# Designing a minibinder for a bacterial TetR/AcrR family transcriptional regulator

Target sequence: MKRATAKSGGSRVRKGARVKEDELREESGGAPTGIDRRTQIILSCIDVFSRTNYERATTAMLAREAGVAEGTIYKYFSSKKELFLACCRYIEDQLLQRYRAVYRQYRDRPLESLKRVGQSYLDFIRENPTMRKFLAFVLNNSYDEDFLRELEGFLTANRLAVEEVIREAQKRGELRESIDPRIGAWFFVGGYFTLILMAEMDEEAVNDPEFMDKYMAPMFS

Starting binder: MSLKELVEFFLRLLDKSPNTDRAFFIIFILIFNLFKYSFKSKKKNPSKSEKKANELIAEIADVMVPFFASGGSLKKLVKEVKKILKKILDVLDD

The two are predicted to dock like this:
């Protein structure tokens, strides 16, 4: 299985309010392979899907926004749906990488690791409004079985990870034994939905740096 | 998709989902969609039926709170959520 080669952490050097967009230099050392054609298409399409009704977005429109021929889309993706699911998976991978780093850094303090994962999610959503809007769209369109299955896989993996961390926190005396770890894990994962929902009603919700801490307090304080 | 179609879809999903993490997941997605609908509805001078539907949507939060607070049964949660969804359909058929 091929690994992602971008250290990307590299993704942090792309500047909004900036600065020329010679993206290849941000992939320095790794050269152009860090921004392969497939990933370039995905990033452009996340932007388009965040602004456009899924049914009305055509592969021709998506190709134009990505700066590629329409045939190039079909070289990498068998359908618009497969491209949309690839966009989902890209965002999921970005989140999983952030969560894994937090869990690794705080493995000796399980409850703190949960608080830090919540903050990392909030930071991601605040920093990435196009990806936030794309996620809201996925949630609004979970009537499609393939979209529902994609979300389920991601969230179940998150719930299982959180449940294990809750059990470890209880074992260490960091968290009260009265919490059912499975229910606590579902409560925690519910915070992901809650932030996106609140932002759909009021975009300023993502600017409250205490949002996730306030959400978690009734269960995890 | 209309509110009626949305509610009918989630009822079918819950009926087909055994007592698994999938049922929890469907409930979170259901809450997302219904609360968003309710918020937008309130900004557009809702009809009498829509106001009743919005009240029933809010009741879903009322069954979620005790579930999390007391570690309740998933089967009971699904049953209560389905009961509320059926009431919403009744209101929309008036």
């Amino acid at each position: 299985m091929k690994r992602a080669t971008a250290k990307s952490g590299g993704s942090r050097v792309r500047k909004g309010a900036r600065v020329k967009e010679d993206e290849l230099r941000e992939e320095s050392g790794g050269a152009p392979t860090g921004i392969d054609r497939r990933t370039q298409i995905i990033l452009s399409c996340i932007d388009v899907f965040s602004r456009t009704n899924y049914e009305r977005a055509t592969t021709a429109m998506l190709a134009r926004e990505a700066g590629v021929a329409e045939g190039t889309i079909y070289k990498y993706f068998s359908s618009k749906k497969e491209l949309f699911l690839a966009c989902c998976r890209y965002i999921e991978d970005q989140l999983l990488q952030r969560y894994r780093a937090v869990y690794r850094q705080y493995r000796d303090r399980p409850l703190e690791s949960l608080k830090r994962v919540g903050q990392s999610y909030l930071d991601f959503i605040r920093e990435n409004p196009t990806m936030r809007k794309f996620l809201a769209f996925v949630l609004n369109n979970s009537y499609d079985e393939d979209f529902l299955r994609e979300l389920e896989g991601f969230l179940t993996a998150n719930r299982l990870a959180v449940e294990e961390v809750i059990r470890e926190a209880q074992k260490r005396g960091e968290l009260r034994e009265s919490i059912d770890p499975r229910i606590g894990a579902w409560f925690f994962v519910g915070g992901y939905f809650t932030l996106i929902l609140m932002a759909e009603m009021d975009e300023e919700a993502v600017n409250d740096p205490e949002f996730m801490d306030k959400y978690m307090a009734p269960m995890f304080s | 998709m209309s509110l009626k179609e949305l509610v009918e879809f989630f009822l079918r999903l819950l009926d087909k989902s055994p007592n698994t993490d999938r049922a929890f997941f469907i409930i979170f997605i259901l809450i997302f969609n219904l609360f968003k609908y309710s918020f937008k509805s309130k900004k557009k001078n809702p009809s009498k039926s829509e106001k009743k539907a919005n009240e029933l949507i809010a009741e879903i939060a009322d069954v979620m709170v005790p579930f999390f607070a007391s570690g309740g049964s998933l089967k009971k949660l699904v049953k209560e959520v389905k009961k509320i969804l059926k009431k919403i359909l009744d209101v929309l058929d008036d």

All structures and effects described here are computational predictions, not measurements.

## Mutant 1: F9L + D21A + F24L

Binder F9 rests on target Y143 and binder F24 on target W186, while binder D21 forms salt bridges with target R159 and R182 and hydrogen-bonds to W186. (Residues numbered above 100 always belong to the target, the rest to the binder.) Can smaller, nonpolar side chains do these jobs?

Result: Predicted affinity is much lower, so the starting binder remains the parent sequence. Both leucines keep their partners, but A21 only grazes W186. Losing the charge pairing is a likely cause, though no substitution is isolated.

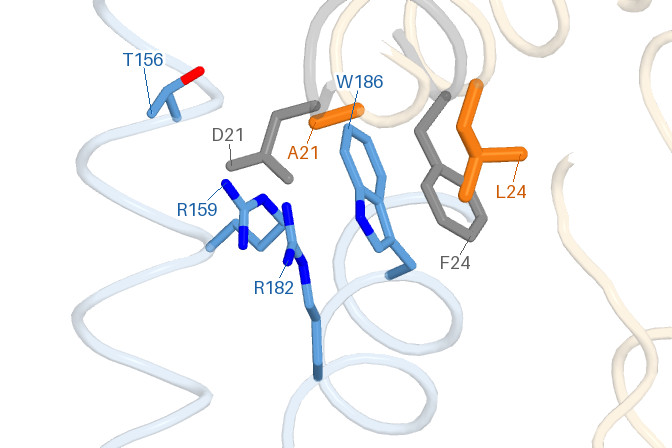
D21A and F24L near R159, R182 and W186, with old side chains gray, new ones orange and target residues blue. Throughout, dashed lines are the polar contacts of just the one model drawn; the discussion ignores those that don't recur across predictions.

## Mutant 2: F24A + F32Y

F24 lies against the target's W186, and F32 sits among A136, L139, I196 and L197. What happens when one ring is removed and the other gains a hydroxyl?

Result: Computed binding is about the same, and neither substitution is kept. A24 still touches W186, and Y32 trades A136 for N140. Position 24 apparently can do without a ring in this combination.

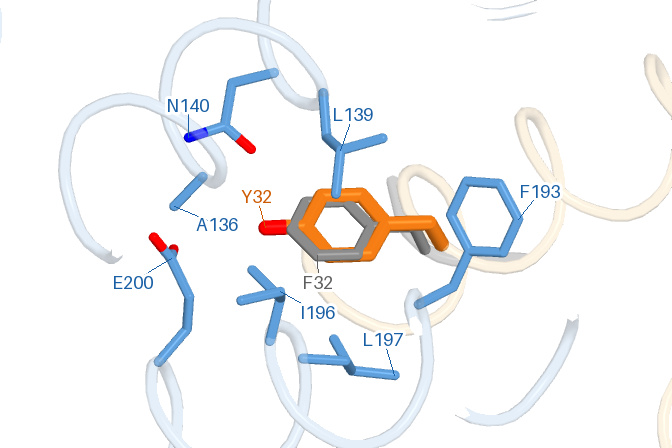
F32Y among target L139, N140, I196 and L197.

## Mutant 3: L13A + F25M

L13 touches target L148, while F25 nestles among L148, L151, E152, L155, W186 and F193. Does trimming both matter?

Result: Predicted affinity hardly changes, so the parent sequence stays. A13 leaves the interface, and M25 gives up W186 and F193 but retains the other neighbors. A flexible hydrophobic chain seems adequate against these leucines.

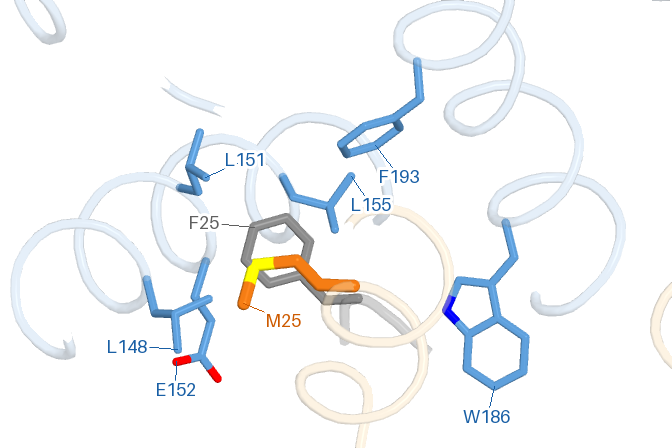
F25M beside target L148, L151, E152 and L155.

## Mutant 4: F24L + F25D + F67E

These phenylalanines cover target W186, the leucine-rich patch around L151, and I183, respectively. How do a leucine and two acids compare?

Result: This mutant is predicted to bind much more weakly and is discarded. L24 keeps W186, E67 loses I183, and D25 bonds with T156 and R159 instead of covering the patch. The new polar contacts probably cannot repay the lost hydrophobic burial.

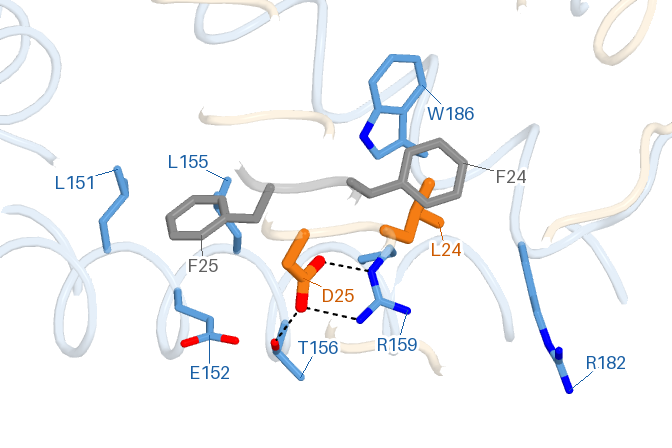
F25D and F24L near target T156, R159 and W186.

## Mutant 5: F25Y + F32I + G71Y

F25 and F32 occupy hydrophobic sites around target L151 and I196, and G71, in a binder loop, just brushes I183. What does reshaping all three do?

Result: Computed binding goes down, and the parent sequence stands. Y25 hydrogen-bonds to T156 and the nearby backbone but leaves L148, L151 and W186. I32 reaches only F193 and L197, and Y71 finds no lasting partner. Poorer filling of either site could be responsible.

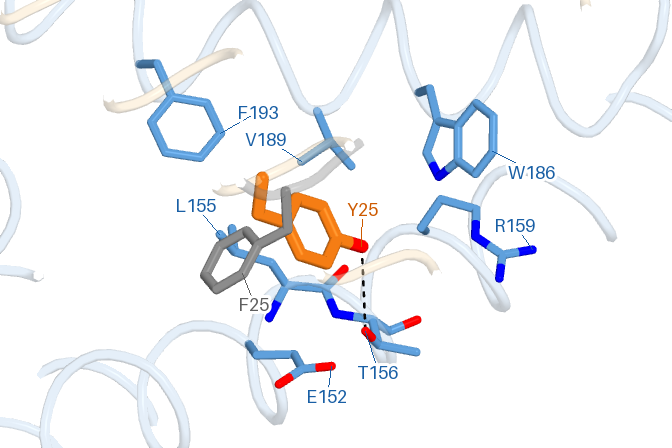
F25Y near target L155, T156 and F193.

## Mutant 6: D21E + I29L + V63I

D21 pairs with the target's R159 and R182, I29 touches S142, and V63 has no regular target contact. Do conservative substitutions make a difference?

Result: Predicted affinity is essentially unchanged, and none is carried forward. E21 keeps the salt bridge to R159 alone, L29 adds L139, and I63 stays off the target. Retaining a negative charge at 21 may be what matters there.

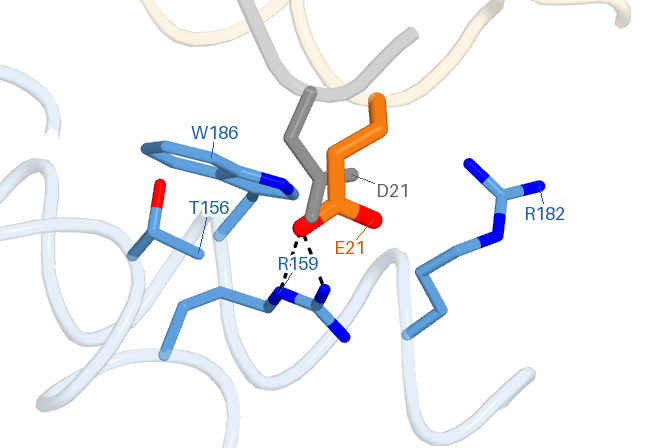
D21E near target R159, R182 and W186.

## Mutant 7: D21S + F24L + F68I

D21 engages the target's arginines, F24 meets W186, and F68 lies against I183, F187 and M219. Will smaller side chains serve?

Result: The mutant is expected to be a far weaker binder and is dropped. No reliable bound arrangement emerges, so its contacts cannot be read. Removing the charge and both rings may strip too much from this region.

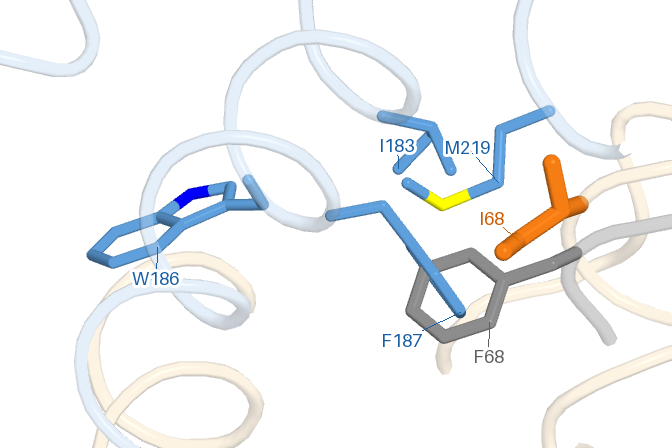
F68I with target I183, W186, F187 and M219.

## Mutant 8: F24K + K36Y

F24 contacts target W186, while K36 leans on N140 and forms a salt bridge with E200. What if ring and positive charge trade places?

Result: Predicted affinity decreases sharply, leaving the parent sequence in place. The binder's placement is too uncertain to assign contacts. Tyrosine cannot form the E200 salt bridge, and K24 might be repelled by target R182, but both explanations are conjecture.

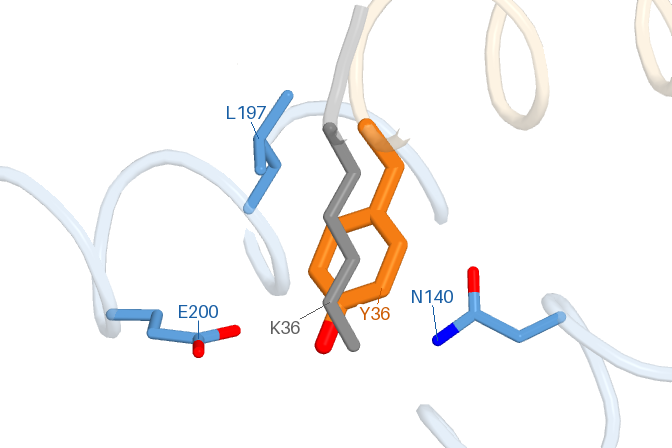
K36Y near target N140, L197 and E200.

## Mutant 9: F32I + F68M

F32 spans target A136, L139, I196 and L197, and F68 covers I183, F187 and M219. Must these hydrophobic residues be aromatic?

Result: Computed binding goes down steeply, and the pair is rejected. M68 retains its partners, but I32 again touches only F193 and L197. As in mutant 5, the short, branched isoleucine seems unable to span this site, although M68 may share the blame.

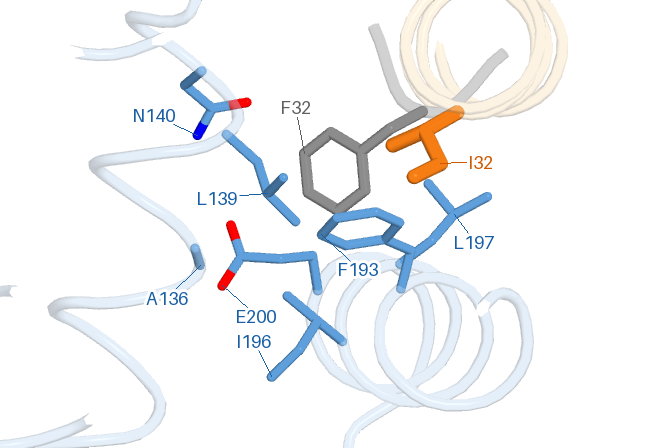
F32I among target L139, F193, I196 and L197.

## Mutant 10: D21I + F25W

D21 faces target R159 and R182, and F25 fills the neighboring leucine-rich patch. How does the interface respond to more hydrophobic bulk?

Result: Predicted affinity is far lower, so the parent sequence is retained. The complex has no dependable geometry. Isoleucine cannot pair with arginine and tryptophan may be too large, but their effects cannot be separated.

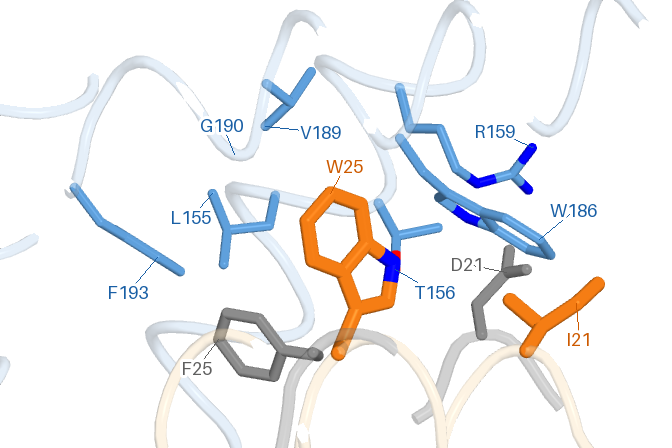
F25W and D21I near target L155, R159, W186 and F193.

## Mutant 11: N33K + F68W

N33 hydrogen-bonds to the backbone of target L139 and touches N140, while F68 rests on I183, F187 and M219. What do larger side chains bring?

Result: This mutant is predicted to bind more weakly and is set aside. K33 bonds to the backbone of N140 instead, and W68 leaves I183 while adding M216 and P218. The original contacts may simply fit better than their replacements.

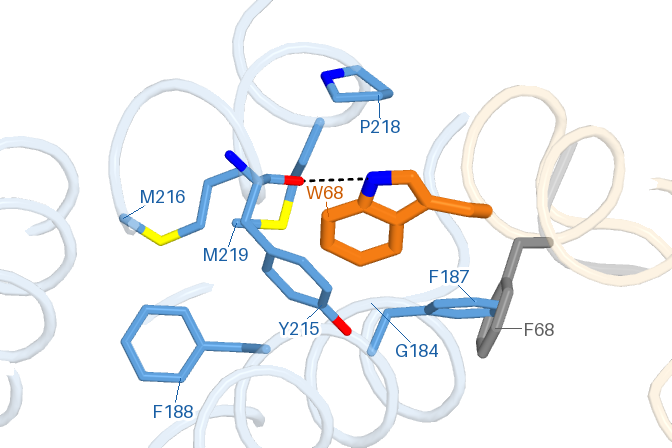
F68W near target F187, M216, P218 and M219.

## Mutant 12: D21N + F25M

D21 supplies a negative charge to target R159 and R182, and F25 reaches from L148 across to F193. Can an amide and a methionine stand in?

Result: Predicted affinity decreases, and the parent sequence is unchanged. N21 hydrogen-bonds to R159 and touches W186 but forms no salt bridge. Since M25 makes the same contacts as in mutant 3, where it was tolerated, the missing charge is the likelier cause.

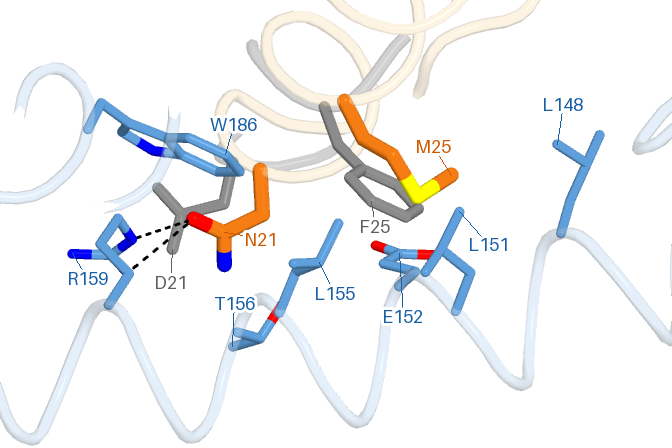
F25M and D21N near target L151, L155, R159 and W186.

## Mutant 13: F9W + I29L + V65W

F9 touches target Y143, I29 touches S142, and V65 makes no lasting contact with the target. What follows from two tryptophans and a leucine?

Result: Computed binding goes up, and this mutant becomes the parent sequence. W9 extends to S142 and L148, L29 adds L139 and F193, and W65 reaches F187 and P218. Broader hydrophobic coverage probably explains the gain. I29L also appeared in the neutral mutant 6, which hints at the tryptophans without proving their role.

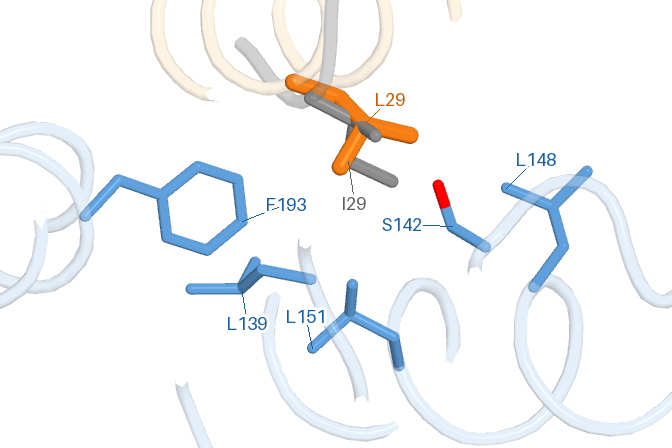
I29L near target L139, S142 and F193.

## Mutant 14: F35L + S41V

F35 lies against target L197, and S41, on the same binder helix, has no consistent partner. Does making both aliphatic change anything?

Result: The mutant is expected to be a weaker binder, so mutant 13 remains the parent sequence. L35 still meets L197, and V41 stays clear of the target. Elsewhere W9 loses S142 and L148, but other contacts appear, leaving no clear explanation.

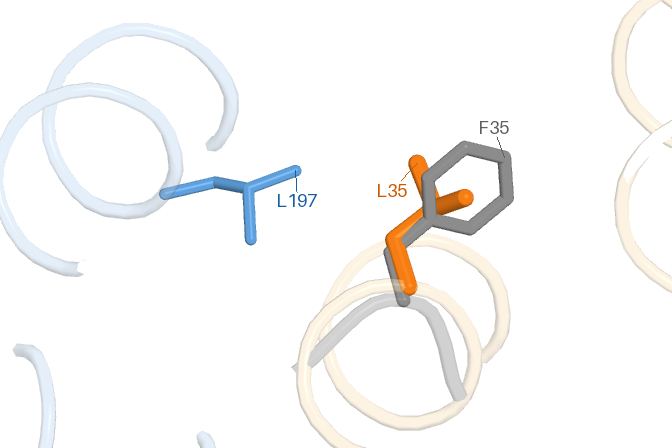
F35L beside target L197.

## Mutant 15: R22K + F39L

R22 forms a salt bridge with target E152, and F39 touches M201. Is it enough to preserve charge and hydrophobicity?

Result: Predicted affinity is lower, and both substitutions are dropped. K22 and L39 keep the same partners, so the contacts do not account for the decline. The smaller side chains may bury less surface.

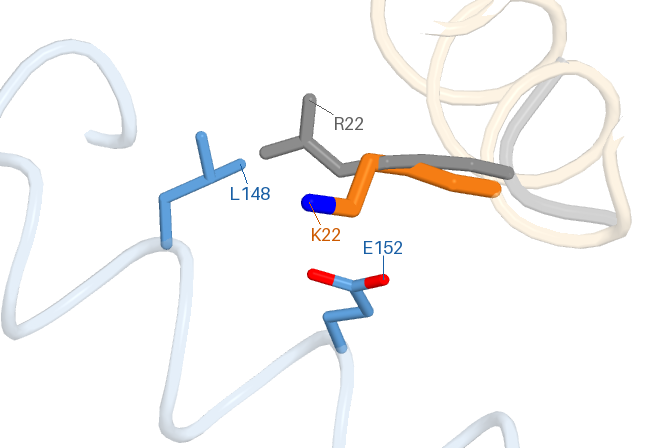
R22K near target L148 and E152.

## Mutant 16: W9F + F24E + K36S

W9 covers target S142, Y143 and L148, F24 meets W186, and K36 touches N140 and pairs with E200. How do a smaller ring, an acid and a serine fare?

Result: Computed binding goes down markedly, and the parent sequence stays. E24 gains a salt bridge with R182 and a hydrogen bond to W186, but D21 loses its hold on W186. F9 reaches only Y143, and S36 no longer pairs with E200. Together these losses appear to outweigh the new bonds.

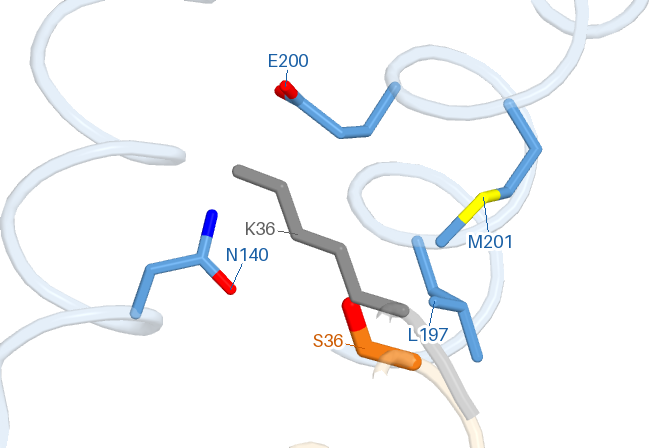
K36S near target N140, L197, E200 and M201.

## Mutant 17: I27L + N33H

I27 has no persistent target contact, and N33 hydrogen-bonds to the backbone of target L139. What do an isomer and an imidazole ring contribute?

Result: This mutant is predicted to bind more tightly, and both substitutions are kept. H33 preserves the L139 bond, rests against N140 and hydrogen-bonds to S142. Histidine's polar ring seems well suited to this spot, though L27, still off the target, could help indirectly.

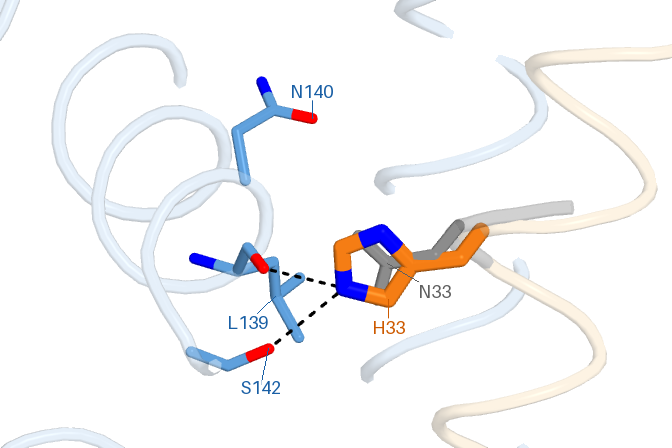
N33H with target L139, N140 and S142.

## The resulting design

Mutant 17 is the best design overall. It carries F9W + I27L + I29L + N33H + V65W, has a confidently modelled interface, and is predicted to bind much more tightly than the starting binder.

Final sequence: MSLKELVEWFLRLLDKSPNTDRAFFILFLLIFHLFKYSFKSKKKNPSKSEKKANELIAEIADVMWPFFASGGSLKKLVKEVKKILKKILDVLDD

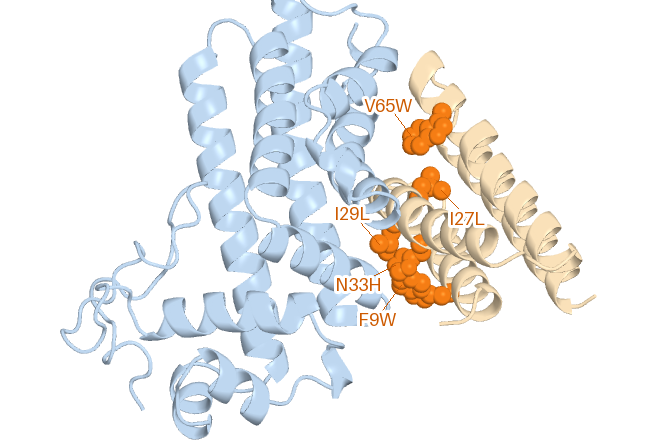
The final complex, with the target pale blue, the binder pale orange and side chains that differ from the start as orange spheres.

## What this target wants from a binder

The predictions favor a hydrophobic face on the binder's second helix. F25 covers the target's leucine-rich patch, F28 meets W186, F187 and G190, L29 touches S142 and F193, and F32 spans L139, I196 and L197. Methionine at 25 and tyrosine at 32 appear tolerable. F35 and F39 continue this face along L197 and M201.

On the flanking helices, the predictions favor large aromatics: W9 against Y143 and L148, and W65, F67 and F68 over I183 and F187.

Around this core, they favor matched polar groups: an acid at 21 for R159 and R182, arginine at 22 for E152, lysine at 36 for E200, and histidine at 33 for the L139 backbone and S142.

Predicted affinity fell in every mutant that neutralized position 21, placed aspartate, tyrosine or tryptophan at 25, put isoleucine at 32, or replaced K36 or F68. The same holds for leucine, lysine or glutamate at 24, although alanine was tolerated. These are the changes to avoid, with the caution that each came alongside other substitutions.